# Side-chain replacements in a minibinder against NatE

A histidine, flanked along its strand by hydrophobic residues, marks the binding site on the N-terminal methionine N(alpha)-acetyltransferase NatE from Strongylidae. An 81-residue minibinder was varied against this site. All structures and binding effects described here were computed, and none was measured.

Target sequence: MLARSLKKHVKQNGEKQFVEKGGQYWFMSLCNIDTSNIRSVKNLHAGVFPVQYSEAYFQKVQNNDLCAALVVDGECLGVVCCKFEIVGCSKFLYIMSLAVHPLYRCRGIGSRLLDFAINKAESHSVSTIRLHVQVGGIHSSVS

Starting binder sequence: KSDAIEVFKDYIDFAVESGLDFFAVDPEDIEDDPEYDEDGKPLLEMFEYDLKKNKLKIEAESYDPKNGKIKKKLRSYELKQ

Predicted starting complex, target first:
Amino acid sequence: MLARSLKKHVKQNGEKQFVEKGGQYWFMSLCNIDTSNIRSVKNLHAGVFPVQYSEAYFQKVQNNDLCAALVVDGECLGVVCCKFEIVGCSKFLYIMSLAVHPLYRCRGIGSRLLDFAINKAESHSVSTIRLHVQVGGIHSSVS
Amino acid sequence: KSDAIEVFKDYIDFAVESGLDFFAVDPEDIEDDPEYDEDGKPLLEMFEYDLKKNKLKIEAESYDPKNGKIKKKLRSYELKQ
């Protein structure tokens, strides 16, 4: 597994194709959110976001092709959940959540999750992606 | 003078690495309302990226308690090639 030549990486360097956990390197493969991993997905949401996501939301993101998680050794290290919104005649991809486990940041996981959303927008012929960022959140987390 | 997609990706990477919150504001998806400061200043920015035009638009949003959760655009600016 510790291959110097990470020849399987696609467009990015090998570091964006693998993540180190527990002394091992794991190939980053996004998976569907389902009953086998929903608990770990909920744990990441609760640990990262300043708002509580509803049970209706967690039902909606399971078995949903617009949502994905990076689960390694039973632990969710990252998640992205999207939905389509329609305003008038325009269709948007809205990112409802995007998070990376605090201990696994700076590893390319965030970029992988964003690429998932971009690919879904493209594959559904949707040209616009929207999301919200809390402006005051930096002050809270830094102090 | 920068490519909007690169700016968008760099900001998302920075935000994720800094622990910034990317969360839904739709009441169907969350139990809480977003927080606003005592002066009613917006706590949220809406990012809109147009894949075809490679254009990133950022809007500050405000929440008007008098009208419930109606959001109004306060400011916007665009990045494009």

In the starting model, the binder's first strand paired with the target strand bearing that histidine, H132. Its first helix lay against target L114, and a long loop ran past target P50–S54 and M96. Each design was built on and compared with the best so far, called the working design. Replaced residues always belong to the binder.

## E17→K + L44→E + F47→H + E48→V

E17 had touched target R105 and C106, and L44 target H132 and Q134. F47 had packed against target L131 and V133, while E48 formed a salt bridge with target R130. Predicted binding was weaker, and the design was dropped. No reliable pose emerged, so the loss of hydrophobic packing and of the charge pair are only possible causes.

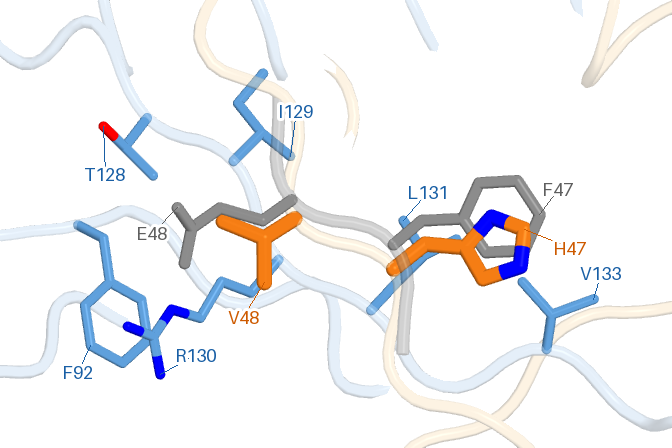
F47→H and E48→V near target R130, L131 and V133, with old side chains in gray, new ones in orange and target residues in blue. Only one of the repeated predictions is pictured each time, with dashes for its possible hydrogen bonds; the text goes by what most predictions agree on, which may be fewer bonds.

## I12→F + Y49→D

I12 had rested on target L114, and Y49 had paired its backbone with target I129. The modelled interface deteriorated sharply, leaving the starting design in place. The binder could not be positioned with confidence, and crowding by phenylalanine could not be distinguished from the effect of a new charge in the strand.

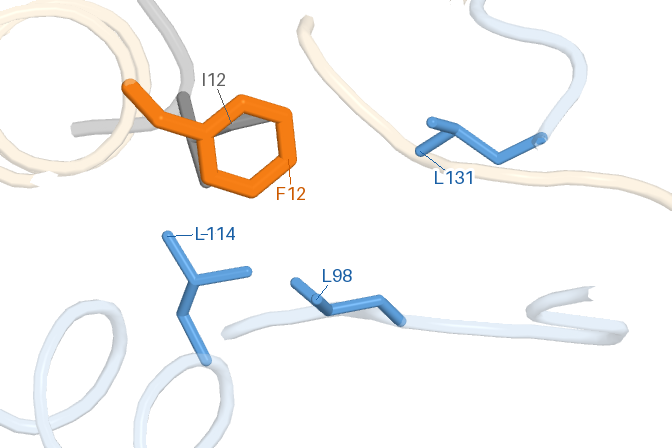
I12→F with target L98, L114 and L131.

## L20→Y + F22→W + F47→Y + K52→R

L20 had contacted target I138, F22 and F47 target L131 and V133, and K52 target S127. Predicted binding was essentially unchanged, and nothing was carried forward. Y20 additionally reached target V133 and G137, and W22 reached target L98, while Y47 and R52 kept the old contacts. Larger side chains apparently fitted without net benefit.

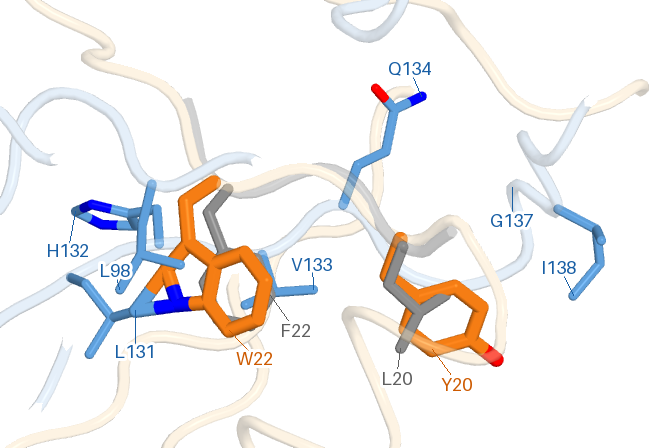
F22→W and L20→Y with target L98, L131, V133 and I138.

## D13→E + F22→V

D13 had only grazed target G110 and S111, whereas F22 lay against target L131 and V133. The pair was predicted to strengthen binding and entered the working design. E13 remained peripheral, but V22 packed against target L98 and L131 and hydrogen-bonded backbone to backbone with L98. Binder I12 gained target L131, and V16 gained target L98 and A99. Valine may have let the loop and helix settle closer, although it was not tested alone.

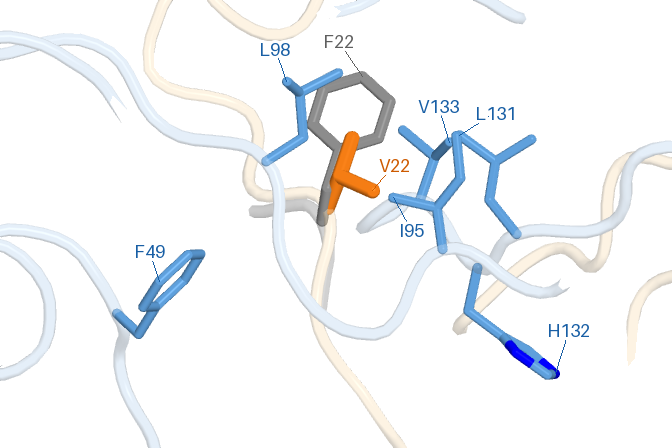
F22→V with target I95, L98, L131 and V133.

## E17→N + E31→K

E17 had hydrogen-bonded to the backbone of target C106 and touched R105. E31 had paired with the target Q52 backbone and touched S54. The design came out level in the prediction and was set aside. N17 and K31 preserved these interactions, with K31 adding packing against target Q52 and Y53. Neither position appeared to require a negative charge.

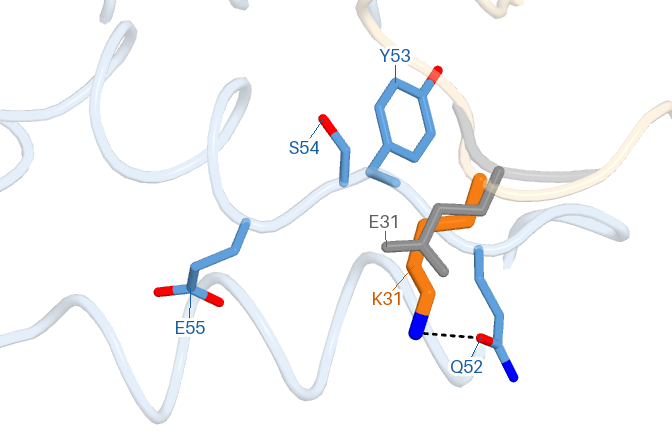
E31→K with target Q52, Y53 and S54.

## F23→L + D29→L

F23 had covered target F49, P50, V51, Y53 and Q134. D29 had touched target Y57 and formed salt bridges with K60 and K83. Predicted binding stayed about the same, so the working design stood. L23 lost target V51 and Y53, while L29 traded the salt bridges for packing on target K60 and M96. Backbone hydrogen bonds survived at both positions and, with the new packing, may have cushioned the losses.

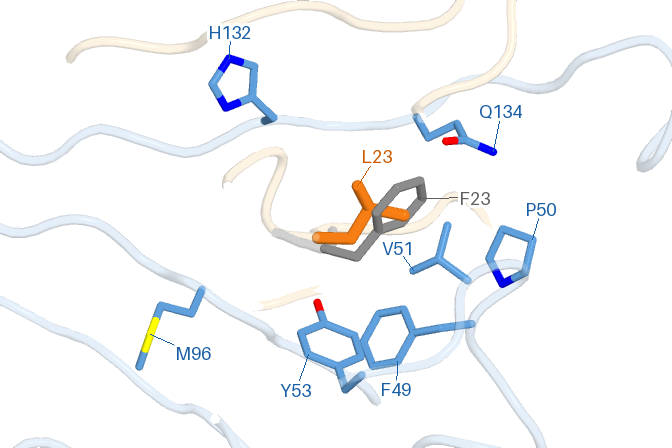
F23→L with target F49, P50, V51 and Y53.

## E17→N + D21→P + E31→D + L44→F

E17 had contacted target R105 and C106, D21 target F49, P50 and Q134, E31 target Q52 and S54, and L44 target Q134. The modelled interface improved, and all four replacements were retained. N17 and D31 kept their partners, and F44 packed against target H132. P21 lost target P50 but kept F49 and the backbone bond to Q134. Proline may have stiffened the loop, and phenylalanine suits stacking with histidine, but neither contribution was isolated.

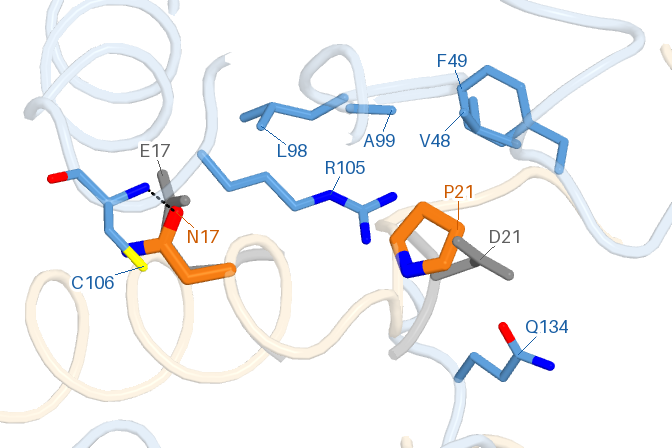
D21→P and E17→N with target F49, Q134, R105 and C106.

## F14→W + L20→V + A24→I + L51→S

F14 had brushed target S140 and V142, and L20 had touched target Q134. A24 had sat against target Y53 and M96, and L51 against target A121, E122 and S127–I129. This design came out behind in the prediction and was discarded. W14 made no lasting contact, V20 shifted to target V133, and I24 gained target Y94 but lost a backbone bond to Y53. S51 only hydrogen-bonded to target S127, making the lost leucine packing one plausible cost.

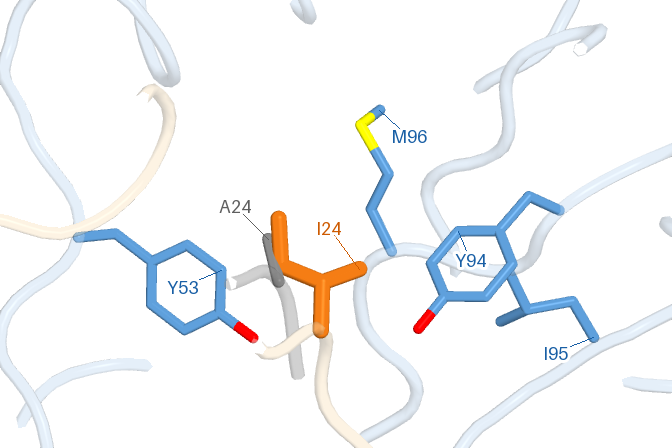
A24→I with target Y53, Y94 and M96.

## A24→I + M46→P

A24 had made backbone bonds to target Y53 and M96, and M46 had lain across target R130 and H132. Predicted binding was much weaker, and neither replacement was kept. I24 preserved its bonds and added target Y94, whereas P46 lost target R130. Proline lacks an amide hydrogen and may have distorted the binder strand, though a cost from isoleucine could not be excluded.

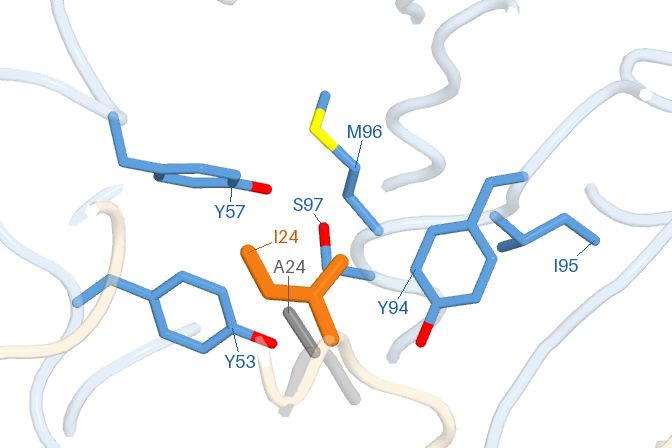
A24→I with target Y53, Y57, Y94 and M96.

## I12→Y + E28→T + D31→R + L51→H

I12 had packed against target L114 and L131, and L51 against target A121, I129 and their neighbours. E28 and D31 had made backbone bonds to target S54 and Q52, respectively. The combination was predicted to weaken binding greatly and was rejected. T28 and R31 had no persistent contact. Y12 exchanged target L131 for L98 and G110, and H51 lost target A121 and I129 while reaching I118 and V126. Loosening at several separate points probably added up.

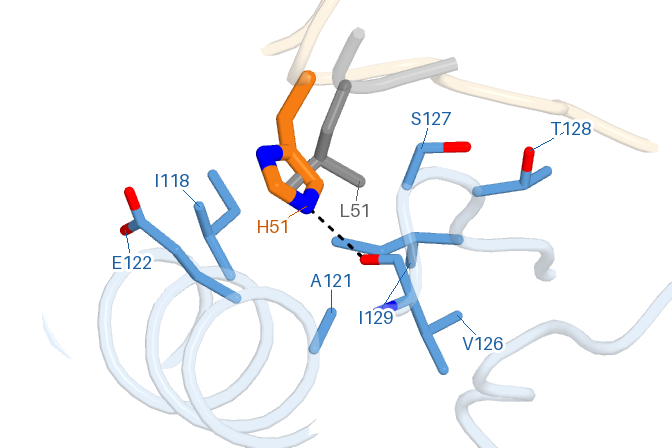
L51→H with target I118, A121, E122, S127 and I129.

## Y11→K + A24→S

Y11 had made marginal contact with target V133, and A24 had sat against target Y53 and M96. Predicted binding was stronger, and this became the working design. K11 had no stable target contact, and S24 reproduced those of alanine. Nearby, binder P21 gained target A99 and V25 gained a backbone bond to target Y94. The replaced residues' own contacts did not explain the gain, which may reflect a subtle loop adjustment.

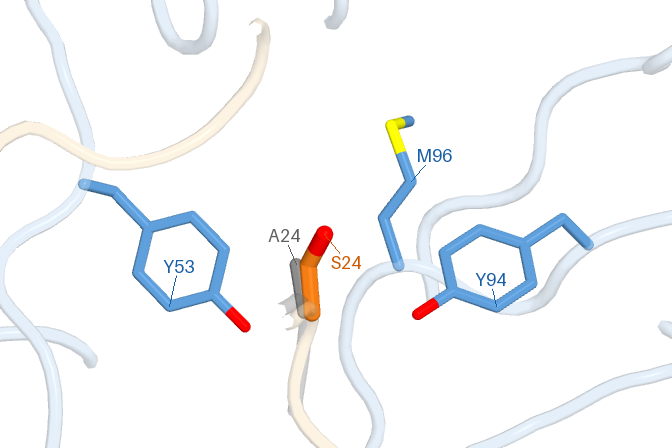
A24→S with target Y53, Y94 and M96.

## D32→T + D50→N

D32 had touched target V51 and Q52 and hydrogen-bonded to the Q52 backbone, while D50 only skirted target S127 and T128. The modelled interface was about as good as before, and the design was not adopted. T32 lost target V51 but kept the hydrogen bond, and N50 stayed marginal. Both charges seemed dispensable.

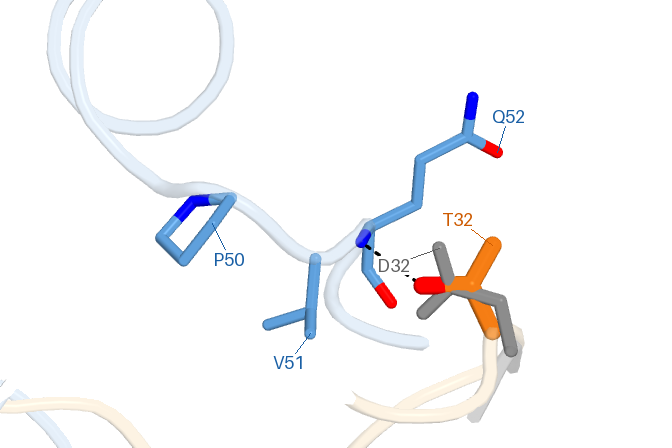
D32→T with target P50, V51 and Q52.

## A15→D + D26→F

A15 had lightly touched target V133. D26 had formed a salt bridge with target K83, close to the like-charged E85. The design fell far behind in the prediction and was dropped. F26 packed on target Y94 without the salt bridge. D15 pressed against target V133, which lost contact with binder V22 and F23. A carboxylate against this hydrophobic residue and the missing charge pair could both have been costly.

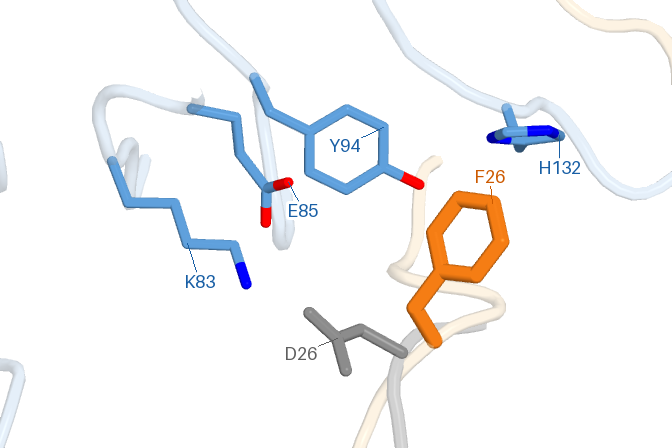
D26→F with target K83, E85 and Y94.

## V16→D + D29→I

V16 had packed against target L98, A99 and V100, while D29 paired with target K60 and K83. The modelled interface deteriorated severely, and the working design stood. D16 retained only target V100. I29 gave up the salt bridges and packed against target Y53, Y57, Y94 and M96. Since leucine had been tolerated at position 29 in an earlier pair, the charge at position 16 was the likelier cause.

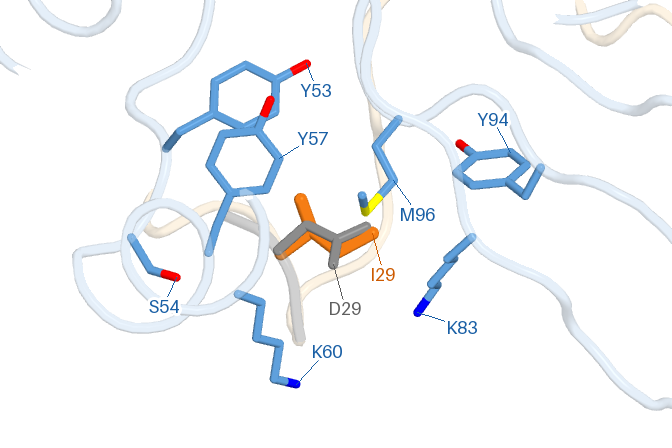
D29→I with target Y53, Y57, K60, K83 and M96.

## N17→W + F23→Q + D32→S + F47→V

N17 and D32 had hydrogen-bonded to the backbones of target C106 and Q52, respectively. F23 had covered target F49–V51, V133 and Q134, and F47 target L131 and V133. These replacements were predicted to weaken binding and were not kept. W17 and S32 lacked those hydrogen bonds, Q23 packed only on target F49 and V51, and V47 lost target V133. Both polar and hydrophobic losses probably contributed.

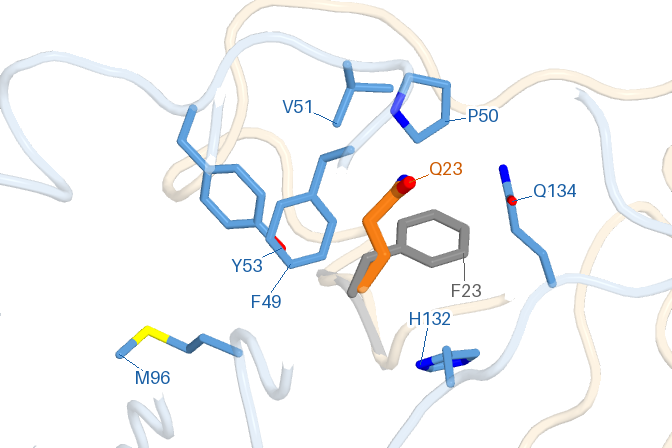
F23→Q with target F49, P50, V51 and Q134.

## P21→R + E48→K

P21 had touched target F49, A99 and Q134, and E48 had formed its salt bridge with target R130. Predicted binding was weaker, so the pair was discarded. R21 added hydrogen bonds to target V48 and Q134, but K48 put a positive charge beside target R130. Repulsion, perhaps with a more flexible loop, seemed to outweigh the added bonds.

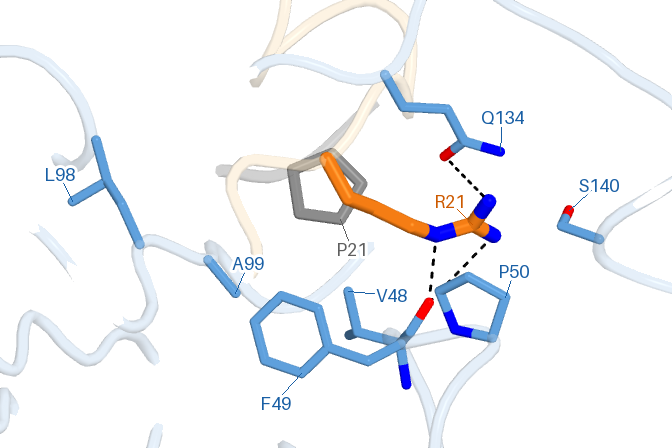
P21→R with target V48, F49, P50 and Q134.

## I12→F + D32→E

I12 had contacted target L114 and L131, and D32 target V51 and Q52. The design came out behind in the prediction and was not retained. E32 lost the hydrogen bond and only grazed target Q52. Like tyrosine before it, F12 exchanged target L131 for L98 and G110, and binder V16 lost target L98 and A99. An aromatic ring here may have displaced the helix, although it was never tested alone.

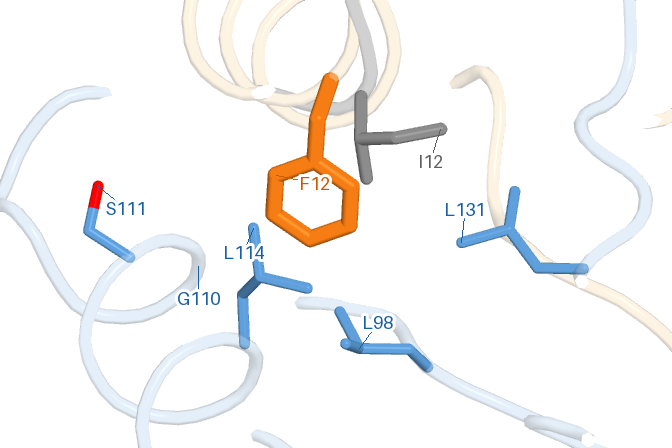
I12→F with target L98, G110, L114 and L131.

## The final design and what the target favors

The best design combined Y11→K + D13→E + E17→N + D21→P + F22→V + A24→S + E31→D + L44→F. Its interface was modelled with confidence, and its predicted binding was far stronger than that of the starting design.

Final binder sequence: KSDAIEVFKDKIEFAVNSGLPVFSVDPEDIDDDPEYDEDGKPLFEMFEYDLKKNKLKIEAESYDPKNGKIKKKLRSYELKQ

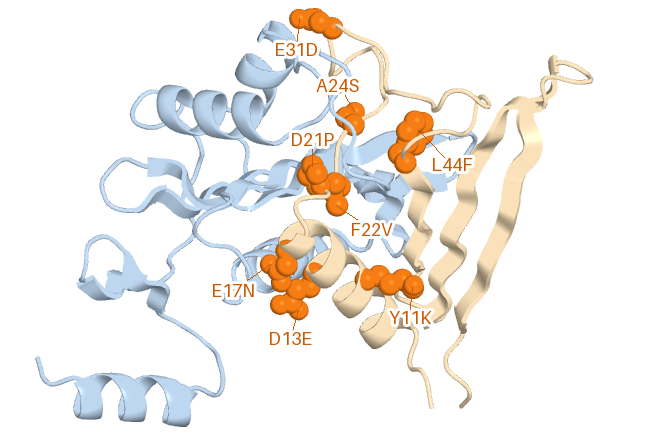
The whole final complex, with the target in pale blue, the binder in pale orange and side chains that differ from the start as orange spheres.

The predictions favored a binder anchored by backbone pairing: positions 43, 45, 47, 49 and 51 along target S127–V135, and loop positions 21–24 against target Q134, L98, H132 and M96. Around this framework, they favored hydrophobic side chains: aliphatic I12 and V16 toward target L114, L131 and L98–V100, phenylalanine or tyrosine at 47, phenylalanine or leucine at 23, and leucine at 51. The loop fared best with proline at 21, valine at 22 and serine at 24.

Among polar contacts, the predictions supported keeping E48 opposite target R130 and D26 opposite target K83, along with side chains at 17 and 32 that hydrogen-bond to the target backbone. Charge at 17, 29, 31 and 32 appeared less important. Designs fared worse with aromatics at 12, aspartate at 15, 16 or 49, isoleucine at 24, proline at 46, lysine at 48 or polar residues at 51. Because replacements always came in groups, each of these preferences remains an inference.